Biochemist: The target is craniofacial development protein 2-like from Zophobas morio. Its site offers a strand with backbone groups to hydrogen-bond, greasy side chains to cover and positive charges nearby. How does an 80-residue minibinder satisfy all three?

The target sequence is: MTTYAKLMDDPIGITKRKKNPKIRIGTWNVRGTYSEGKLKQIVQELQRYNIDVAAIQETKPKGKFITEIDNYILLNSGIDNRELGTGFMVKKSLKGAVITFKPISERMSYIRLRSKYRKISLLNIHAPTEDKDLEVKTEYYEELEGEYVKIPKHDIQMVIGDANAMIDK

The starting binder is: MKLIAIYEDPKTKLRVKVYKDKDDKGNIIYFLFAFIQKKDGPALVEFAPGYKKKELKKALKEFKETLNKQFKGEPFKKIK

This is the structural model for those sequences.
Amino acid sequence: MTTYAKLMDDPIGITKRKKNPKIRIGTWNVRGTYSEGKLKQIVQELQRYNIDVAAIQETKPKGKFITEIDNYILLNSGIDNRELGTGFMVKKSLKGAVITFKPISERMSYIRLRSKYRKISLLNIHAPTEDKDLEVKTEYYEELEGEYVKIPKHDIQMVIGDANAMIDK
Amino acid sequence: MKLIAIYEDPKTKLRVKVYKDKDDKGNIIYFLFAFIQKKDGPALVEFAPGYKKKELKKALKEFKETLNKQFKGEPFKKIK
């Protein structure tokens, strides 16, 4: 009947991929994740909005962690007992789509995802507040530019977090 | 990517943007984006990762209808 057509449409391997799945990406300053109750609240909100990947700021963790909570994983870029920390909450069902996670600093992390036509690069930022010294702010934006130019040019590129979400220029 | 259309829900003010670009082989593809800002929660970007021209009309209709239903809006109007 049509069995041959199915097999020939997937020559690399047997896969039943959804056509053009929509991806919902969020950004959220959560002001801490080290309490179990807080993590559950965060997951509940992500589930409520059906968020596939969320850029999270102020995770306030100890070190770099991968933590599983319900149907999400947390990829964290923080340092010991600090006020900061960035990371990504990713649906477990999308774990296989993650190409790279880079814990750049407590104020910056990066994730790259597979997609049908173009890969997606998300750069999670938590810029210093306006009251920080000009040197601190300048150093941060120089680091941000340095990381941004490393992103593959053909990707869909988004810079999200405290500097507003940005779509590929 | 080149922005080619913007649609707006007149009730919610939500916007859907249509972009045109090329894939790795130079074929024309289209992307659909919506930015959703919620005052008391996460800010959201929803996008459909790419469509060929012949798929675009149906995909855009479904994308807009899903957003209208979820955010209890009114039919989108083209504003660009």

Structural biologist: Every structure and binding outcome here is a computed prediction, not a measurement. Binder residues A43, V45 and F47, in and just before its fourth strand, pair backbone to backbone with target T27, I25 and I23. The binder's phenylalanines cover a hydrophobic patch around target I156 and M158, while its D21 and E46 form salt bridges with target R118 and R24.

Biochemist: Would the binder swaps D23→W/F33→V/A43→R compromise its hold?

Structural biologist: Unlikely; the predicted hold stays about the same. W23 settles against target Y117 and R118, but the smaller V33 loses target M158 and I167, so gain and loss may cancel. R43 keeps the backbone bond to target T27. The starting design remains the current lead.

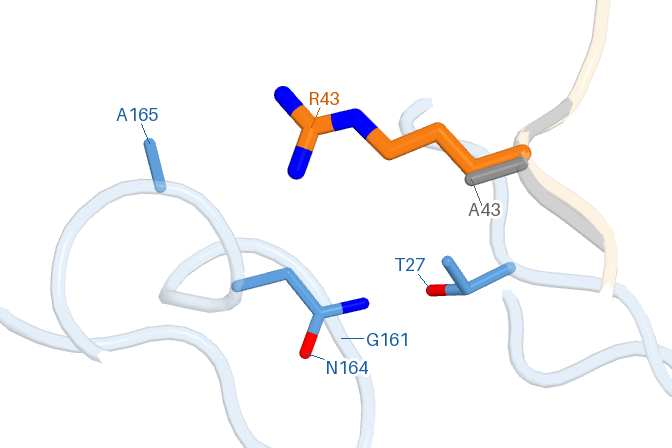
A43→R is shown near target T27 and N164, with the old side chain gray, the new one orange and target residues blue. Dashes in these pictures mark polar contacts in a single prediction; the text follows the consensus of the predictions, so the two can differ.

Biochemist: Weaker or stronger with D21→T/E55→Q?

Structural biologist: Neither, by prediction, so the lead stands. T21 trades the salt bridge to target R118 for a hydrogen bond and packing, which may compensate. Q55 gives up only a glancing contact with target N20.

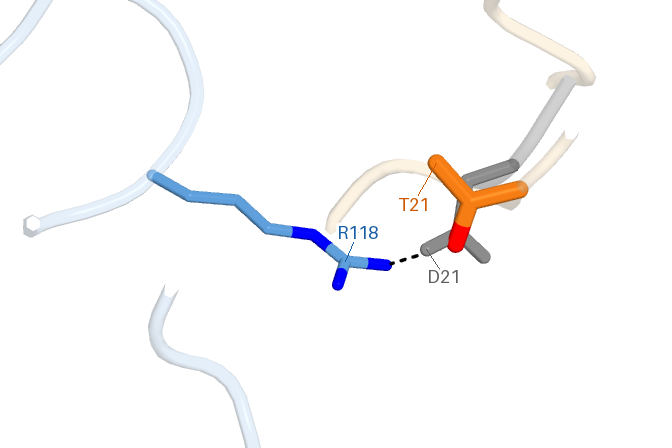
D21→T is shown beside target R118.

Biochemist: Is V45→A/F63→S likely to make the binder stickier?

Structural biologist: No, it is predicted to be unchanged, and neither swap is kept. A45 still bonds to target I25, since that takes only backbone atoms. S63 loses most of the ring's contact with target K22, at little apparent cost.

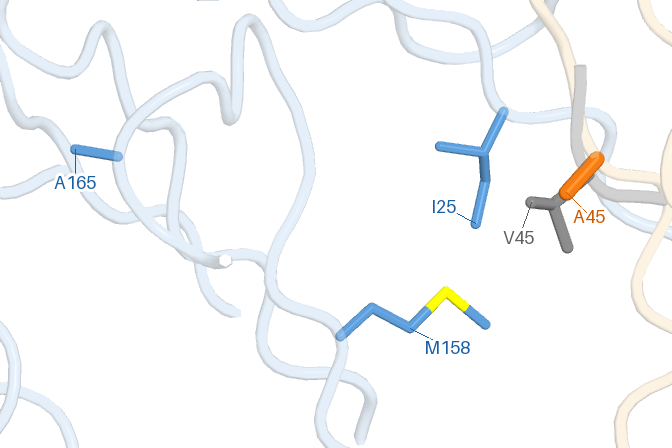
V45→A is shown with target I25, M158 and A165.

Biochemist: Does V45→T/E46→D weaken or strengthen the grip?

Structural biologist: It strengthens the modelled grip, and this mutant becomes the current lead. T45 keeps its backbone bond and also meets target M158. The shorter D46 forms salt bridges with both target K22 and R24, where glutamate reaches only R24, and binder L44 now rests against that arginine too. One carboxylate serving two cations plausibly helps, though neither swap is tested alone.

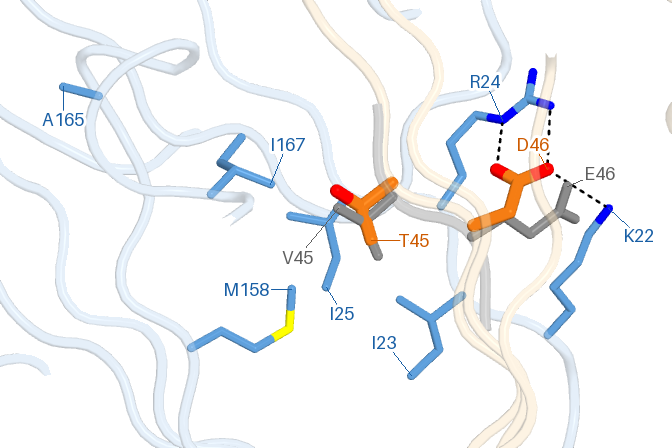
V45→T/E46→D is shown with target K22, R24, I25 and M158.

Biochemist: Before I put F31→W/F47→Y on the order sheet, does it hurt binding?

Structural biologist: No, it's predicted to be essentially neutral, so the lead stays. The larger W31 adds target Y117, and Y47 keeps the contacts of phenylalanine. Binder A48 gains target K22 while binder F33 loses target M158, suggesting that packing is merely redistributed.

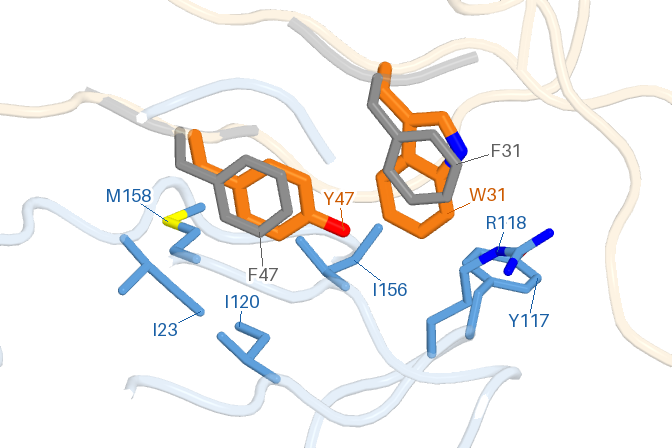
F31→W/F47→Y is shown with target Y117, R118, I120 and I156.

Biochemist: Would F31→W/L44→Y/F63→Y compromise the hold?

Structural biologist: Yes, the predicted hold loosens, and the mutant is dropped. W31 loses target R118, Y63 only grazes target K22, and Y44 keeps leucine's partners. Binder P42 gains target L46, but binder F33 and Q70 let go of target M158 and R24. Since F31→W also appears in a neutral mutant, I suspect the tyrosines or the combination.

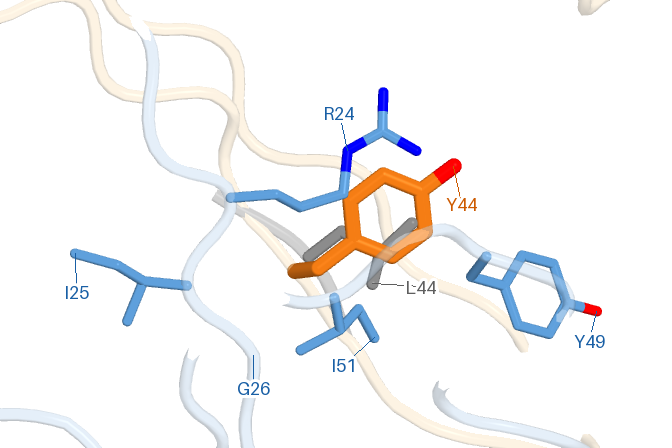
L44→Y is shown among target R24, Y49 and I51.

Biochemist: Weaker or stronger with Q37→E/A43→E?

Structural biologist: Much weaker, by prediction, so the lead stays. The binder has no reliable placement, leaving no new contacts to read. In the lead, Q37 has no steady partner and A43 bonds to target T27. The added carboxylates might be repelled by nearby target D168, but that is conjecture.

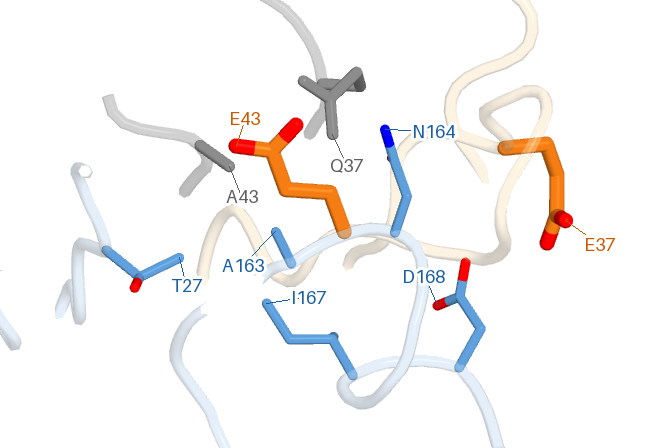
Q37→E/A43→E is laid onto the earlier design's pose, near target T27, N164 and D168.

Biochemist: Is K38→L/P42→V/F63→K likely to make it stickier?

Structural biologist: No, it is expected to be far less sticky and is set aside. No trustworthy bound arrangement emerges. In the lead, K38 and P42 lie against target Y49, with the proline also touching target W28 and I51. Valine may loosen that loop, and K63 would put a positive charge near target K22; either could contribute.

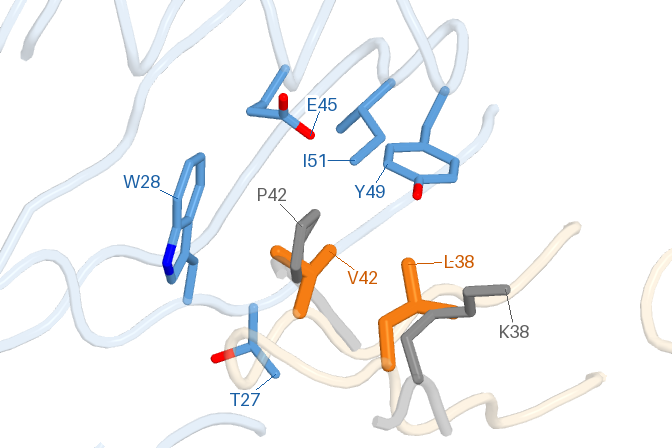
K38→L/P42→V is shown with target W28, Y49 and I51.

Biochemist: Does F35→Y/P49→N/G50→S weaken or strengthen the grip?

Structural biologist: It greatly weakens the predicted grip, so nothing carries forward. The complex is too uncertain to inspect. In the lead, F35 has no steady contact, P49 touches target I23, and the G50 backbone bonds to target N20. A polar side chain at 49, or losing glycine's backbone freedom, might upset that loop.

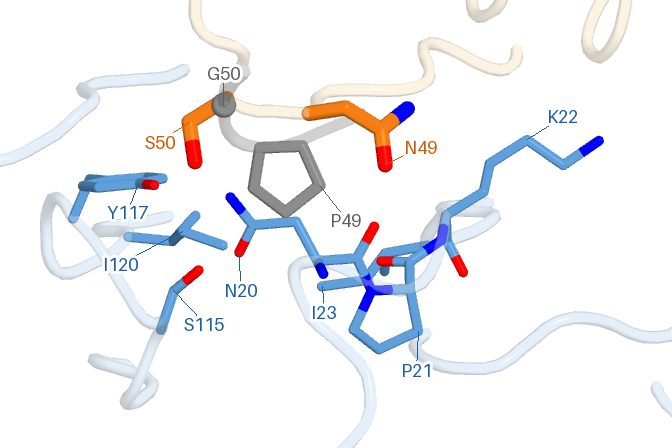
P49→N/G50→S is laid onto the earlier design's pose, near target N20, I23 and Y117.

Biochemist: Before I order P49→L/Y51→F, does it hurt binding?

Structural biologist: No, computed binding is about the same, and the lead stands. L49 keeps target I23 and adds packing and a backbone bond with target P21, so proline seems dispensable here. F51, like tyrosine, only brushes target N20 and Y117, while binder F33 loses target M158.

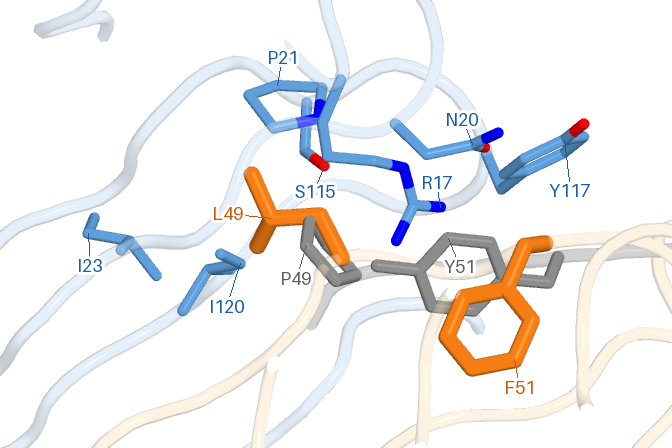
P49→L/Y51→F is shown with target N20, P21, I23 and Y117.

Biochemist: Would K38→P/A43→P compromise the hold?

Structural biologist: Unlikely; the hold is predicted to tighten, and both prolines join the current lead. P38 still touches target Y49. P43 keeps the backbone bond to target T27 and now nestles against it too, although binder P42 loses target I51. Proline can still accept a hydrogen bond through its carbonyl, and the two rings may preset the loop in its bound shape.

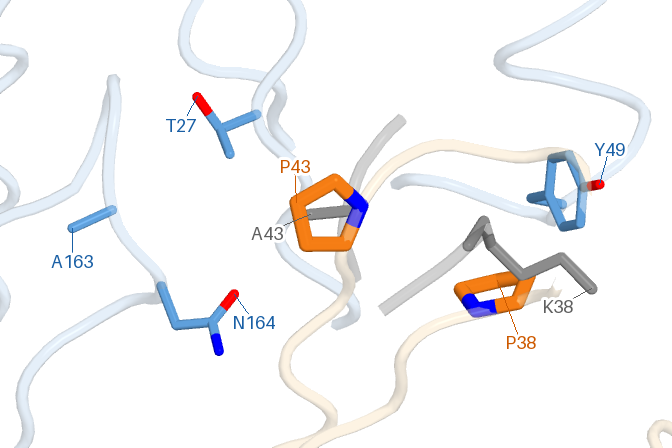
K38→P/A43→P is shown with target T27 and Y49.

Biochemist: Weaker or stronger with D21→E/P43→W?

Structural biologist: Weaker, by prediction, so neither is kept. E21 retains the salt bridge to target R118, and W43 retains both interactions with target T27, so the contacts don't explain it. Losing proline's rigidity is one possibility.

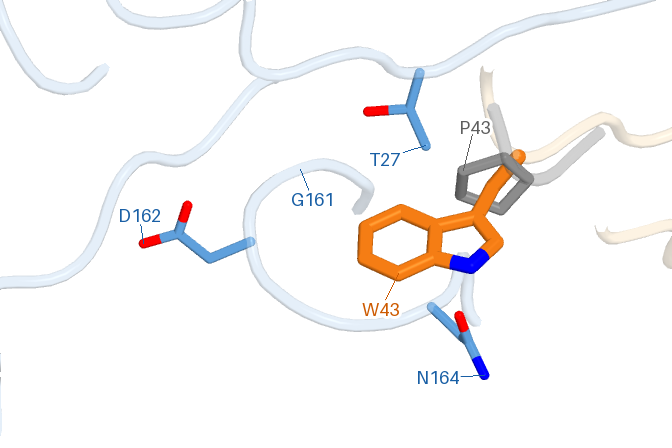
P43→W is shown near target T27, D162 and N164.

Biochemist: Is D40→L/G50→S likely to make it stickier?

Structural biologist: No, less sticky in the model, and the lead stays. L40 removes a negative charge that faintly contacts target R48. S50 exchanges the backbone bond to target N20 for packing against target Y117. Binder D24 gains target H154, while binder M1 loses target I156. Both mutants carrying G50→S fare poorly, which casts suspicion on it without isolating it.

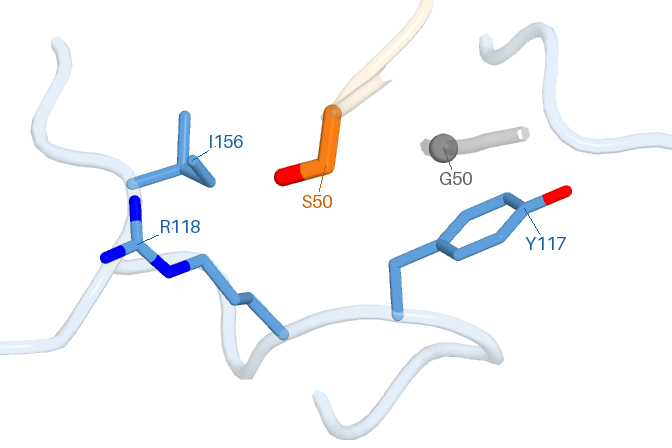
G50→S is shown with target Y117, R118 and I156.

Biochemist: Does M1→E/I36→V/D40→N weaken or strengthen the grip?

Structural biologist: It weakens the predicted grip, so this mutant is dropped. Binder positions 1 and 31 both lose target I156, and E1 sits by target D168, a like charge. V36 and N40 alter only marginal contacts. Uncovering the isoleucine may outweigh the new contacts of binder D24 and K52 with target H154 and Y117, though losing the charge at 40 could also matter.

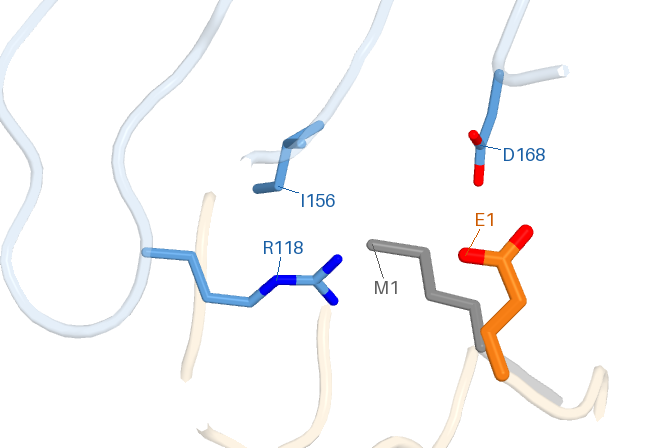
M1→E is shown with target R118, I156 and D168.

Biochemist: Before F33→L/F47→L/Q70→E goes on the order sheet, does it hurt binding?

Structural biologist: No, it helps predicted binding, and all three swaps enter the current lead. E70 turns a hydrogen bond with target R24 into a salt bridge. Both leucines lose target M158, but L47 keeps its backbone bond and still covers target I120 and I156. Binder T45 picks up target M158, and binder P49 gains target S115 and I120. The charge pair or the repacking could be responsible. Binder M1 and F31 lose target I156 here too, so that loss alone probably doesn't explain the previous mutant.

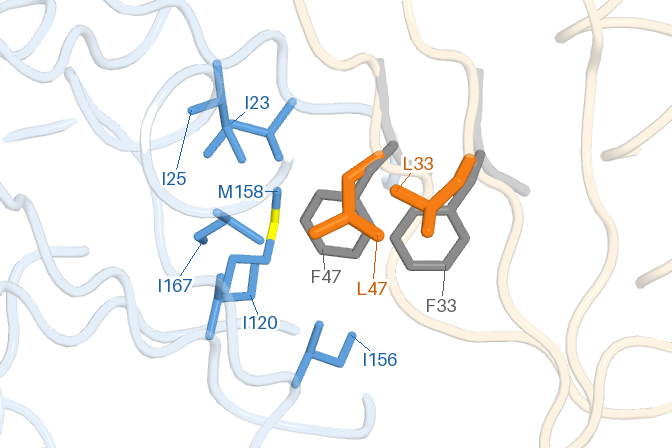
F33→L/F47→L is shown with target I23, I120, I156 and M158.

Biochemist: Would P49→M/T66→D compromise the hold?

Structural biologist: Unlikely; the modelled hold stays the same, as does the lead. M49 keeps target I120 and exchanges target S115 for R118 and I156, which binder F31 also gains. However, binder L47 loses that I156 contact, and binder K52 loses target Y117. D66, like threonine, only skims target K22.

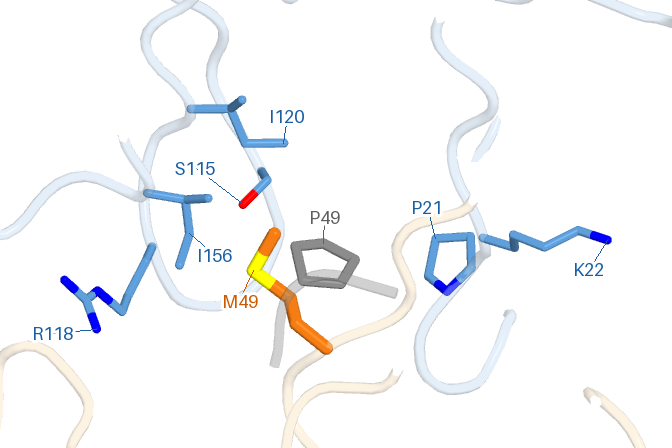
P49→M is shown with target S115, R118, I120 and I156.

Biochemist: Weaker or stronger with L14→I/P49→M/K54→S?

Structural biologist: Neither, by prediction, so the lead stands. Binder positions 14 and 54 have no steady partner before or after. M49 now lies against target Y117 and I120. Binder D21 and K22 gain hydrogen bonds to target Y117 and R118, while binder K52 loses its packing, with no evident net benefit.

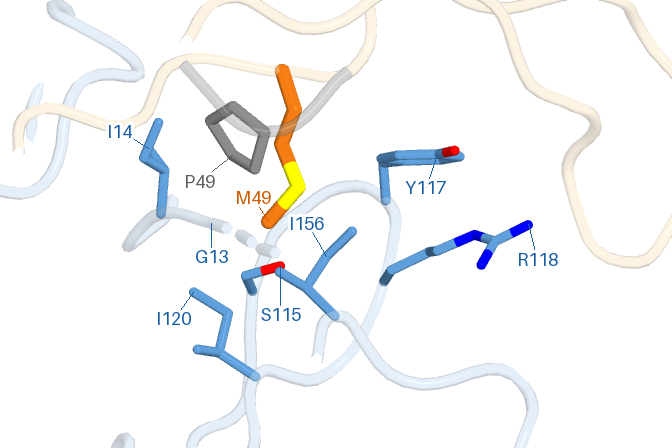
P49→M is shown with target Y117, R118 and I120.

Biochemist: Is P49→M/K64→Q/E65→D likely to make it stickier?

Structural biologist: No, it is expected to be unchanged, and it isn't kept. Neither helix position contacts the target steadily. M49 touches target I120 and I156, binder F31 regains the latter, and binder K52 again loses target Y117. Methionine's partners vary among these mutants, suggesting a flexible side chain with no single preferred seat.

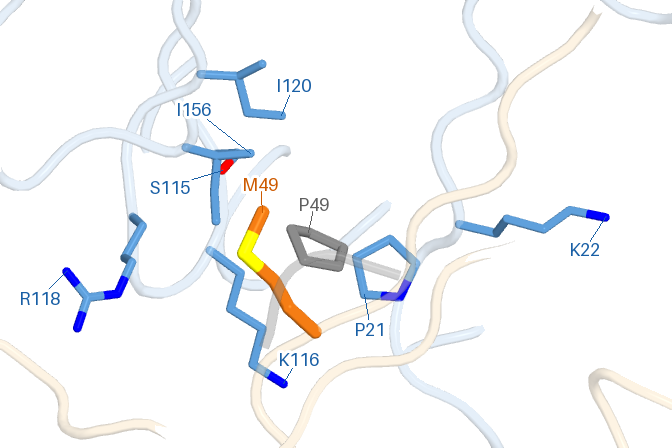
P49→M is shown with target S115, I120 and I156.

Biochemist: Which design comes out best overall?

Structural biologist: The one carrying F33→L/K38→P/A43→P/V45→T/E46→D/F47→L/Q70→E. It is predicted to bind far better than the start, with a confidently modelled interface.

Its sequence is: MKLIAIYEDPKTKLRVKVYKDKDDKGNIIYFLLAFIQPKDGPPLTDLAPGYKKKELKKALKEFKETLNKEFKGEPFKKIK

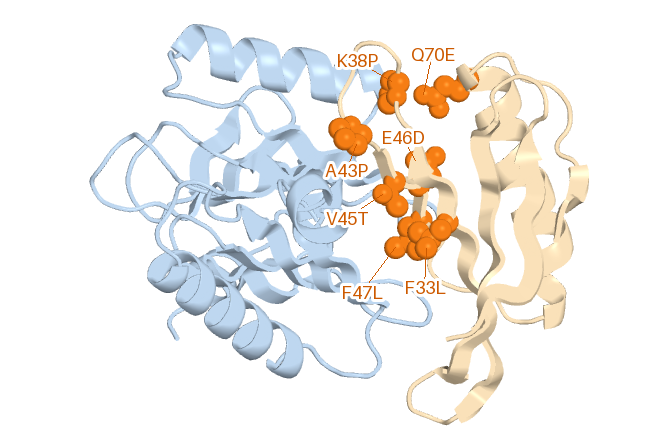
The whole final complex is shown with the target pale blue, the binder pale orange and side chains that differ from the start as orange spheres.

Biochemist: So what does this target want from a binder?

Structural biologist: The predictions favor a backbone that pairs through binder positions 43, 45 and 47 with target T27, I25 and I23. Leading into it, they favor a stiff loop, with P38 and P42 against target Y49 and P43 against target T27. Modest side chains suffice for packing: L44 on target Y49 and I51, T45 on target M158, and L47 on target I120 and I156. Acids answer the surrounding positive charges: D46 for target K22 and R24, E70 for that same arginine, D21 for target R118 and E55 for target K116.

Binder position 49 accepts proline, leucine or methionine, and larger aromatics bring no predicted gain. The predictions disfavor mutants that put acids at both 37 and 43, place tryptophan at 43, or replace D40, P42 or G50. Because the swaps all come in groups, each single-position preference remains an inference.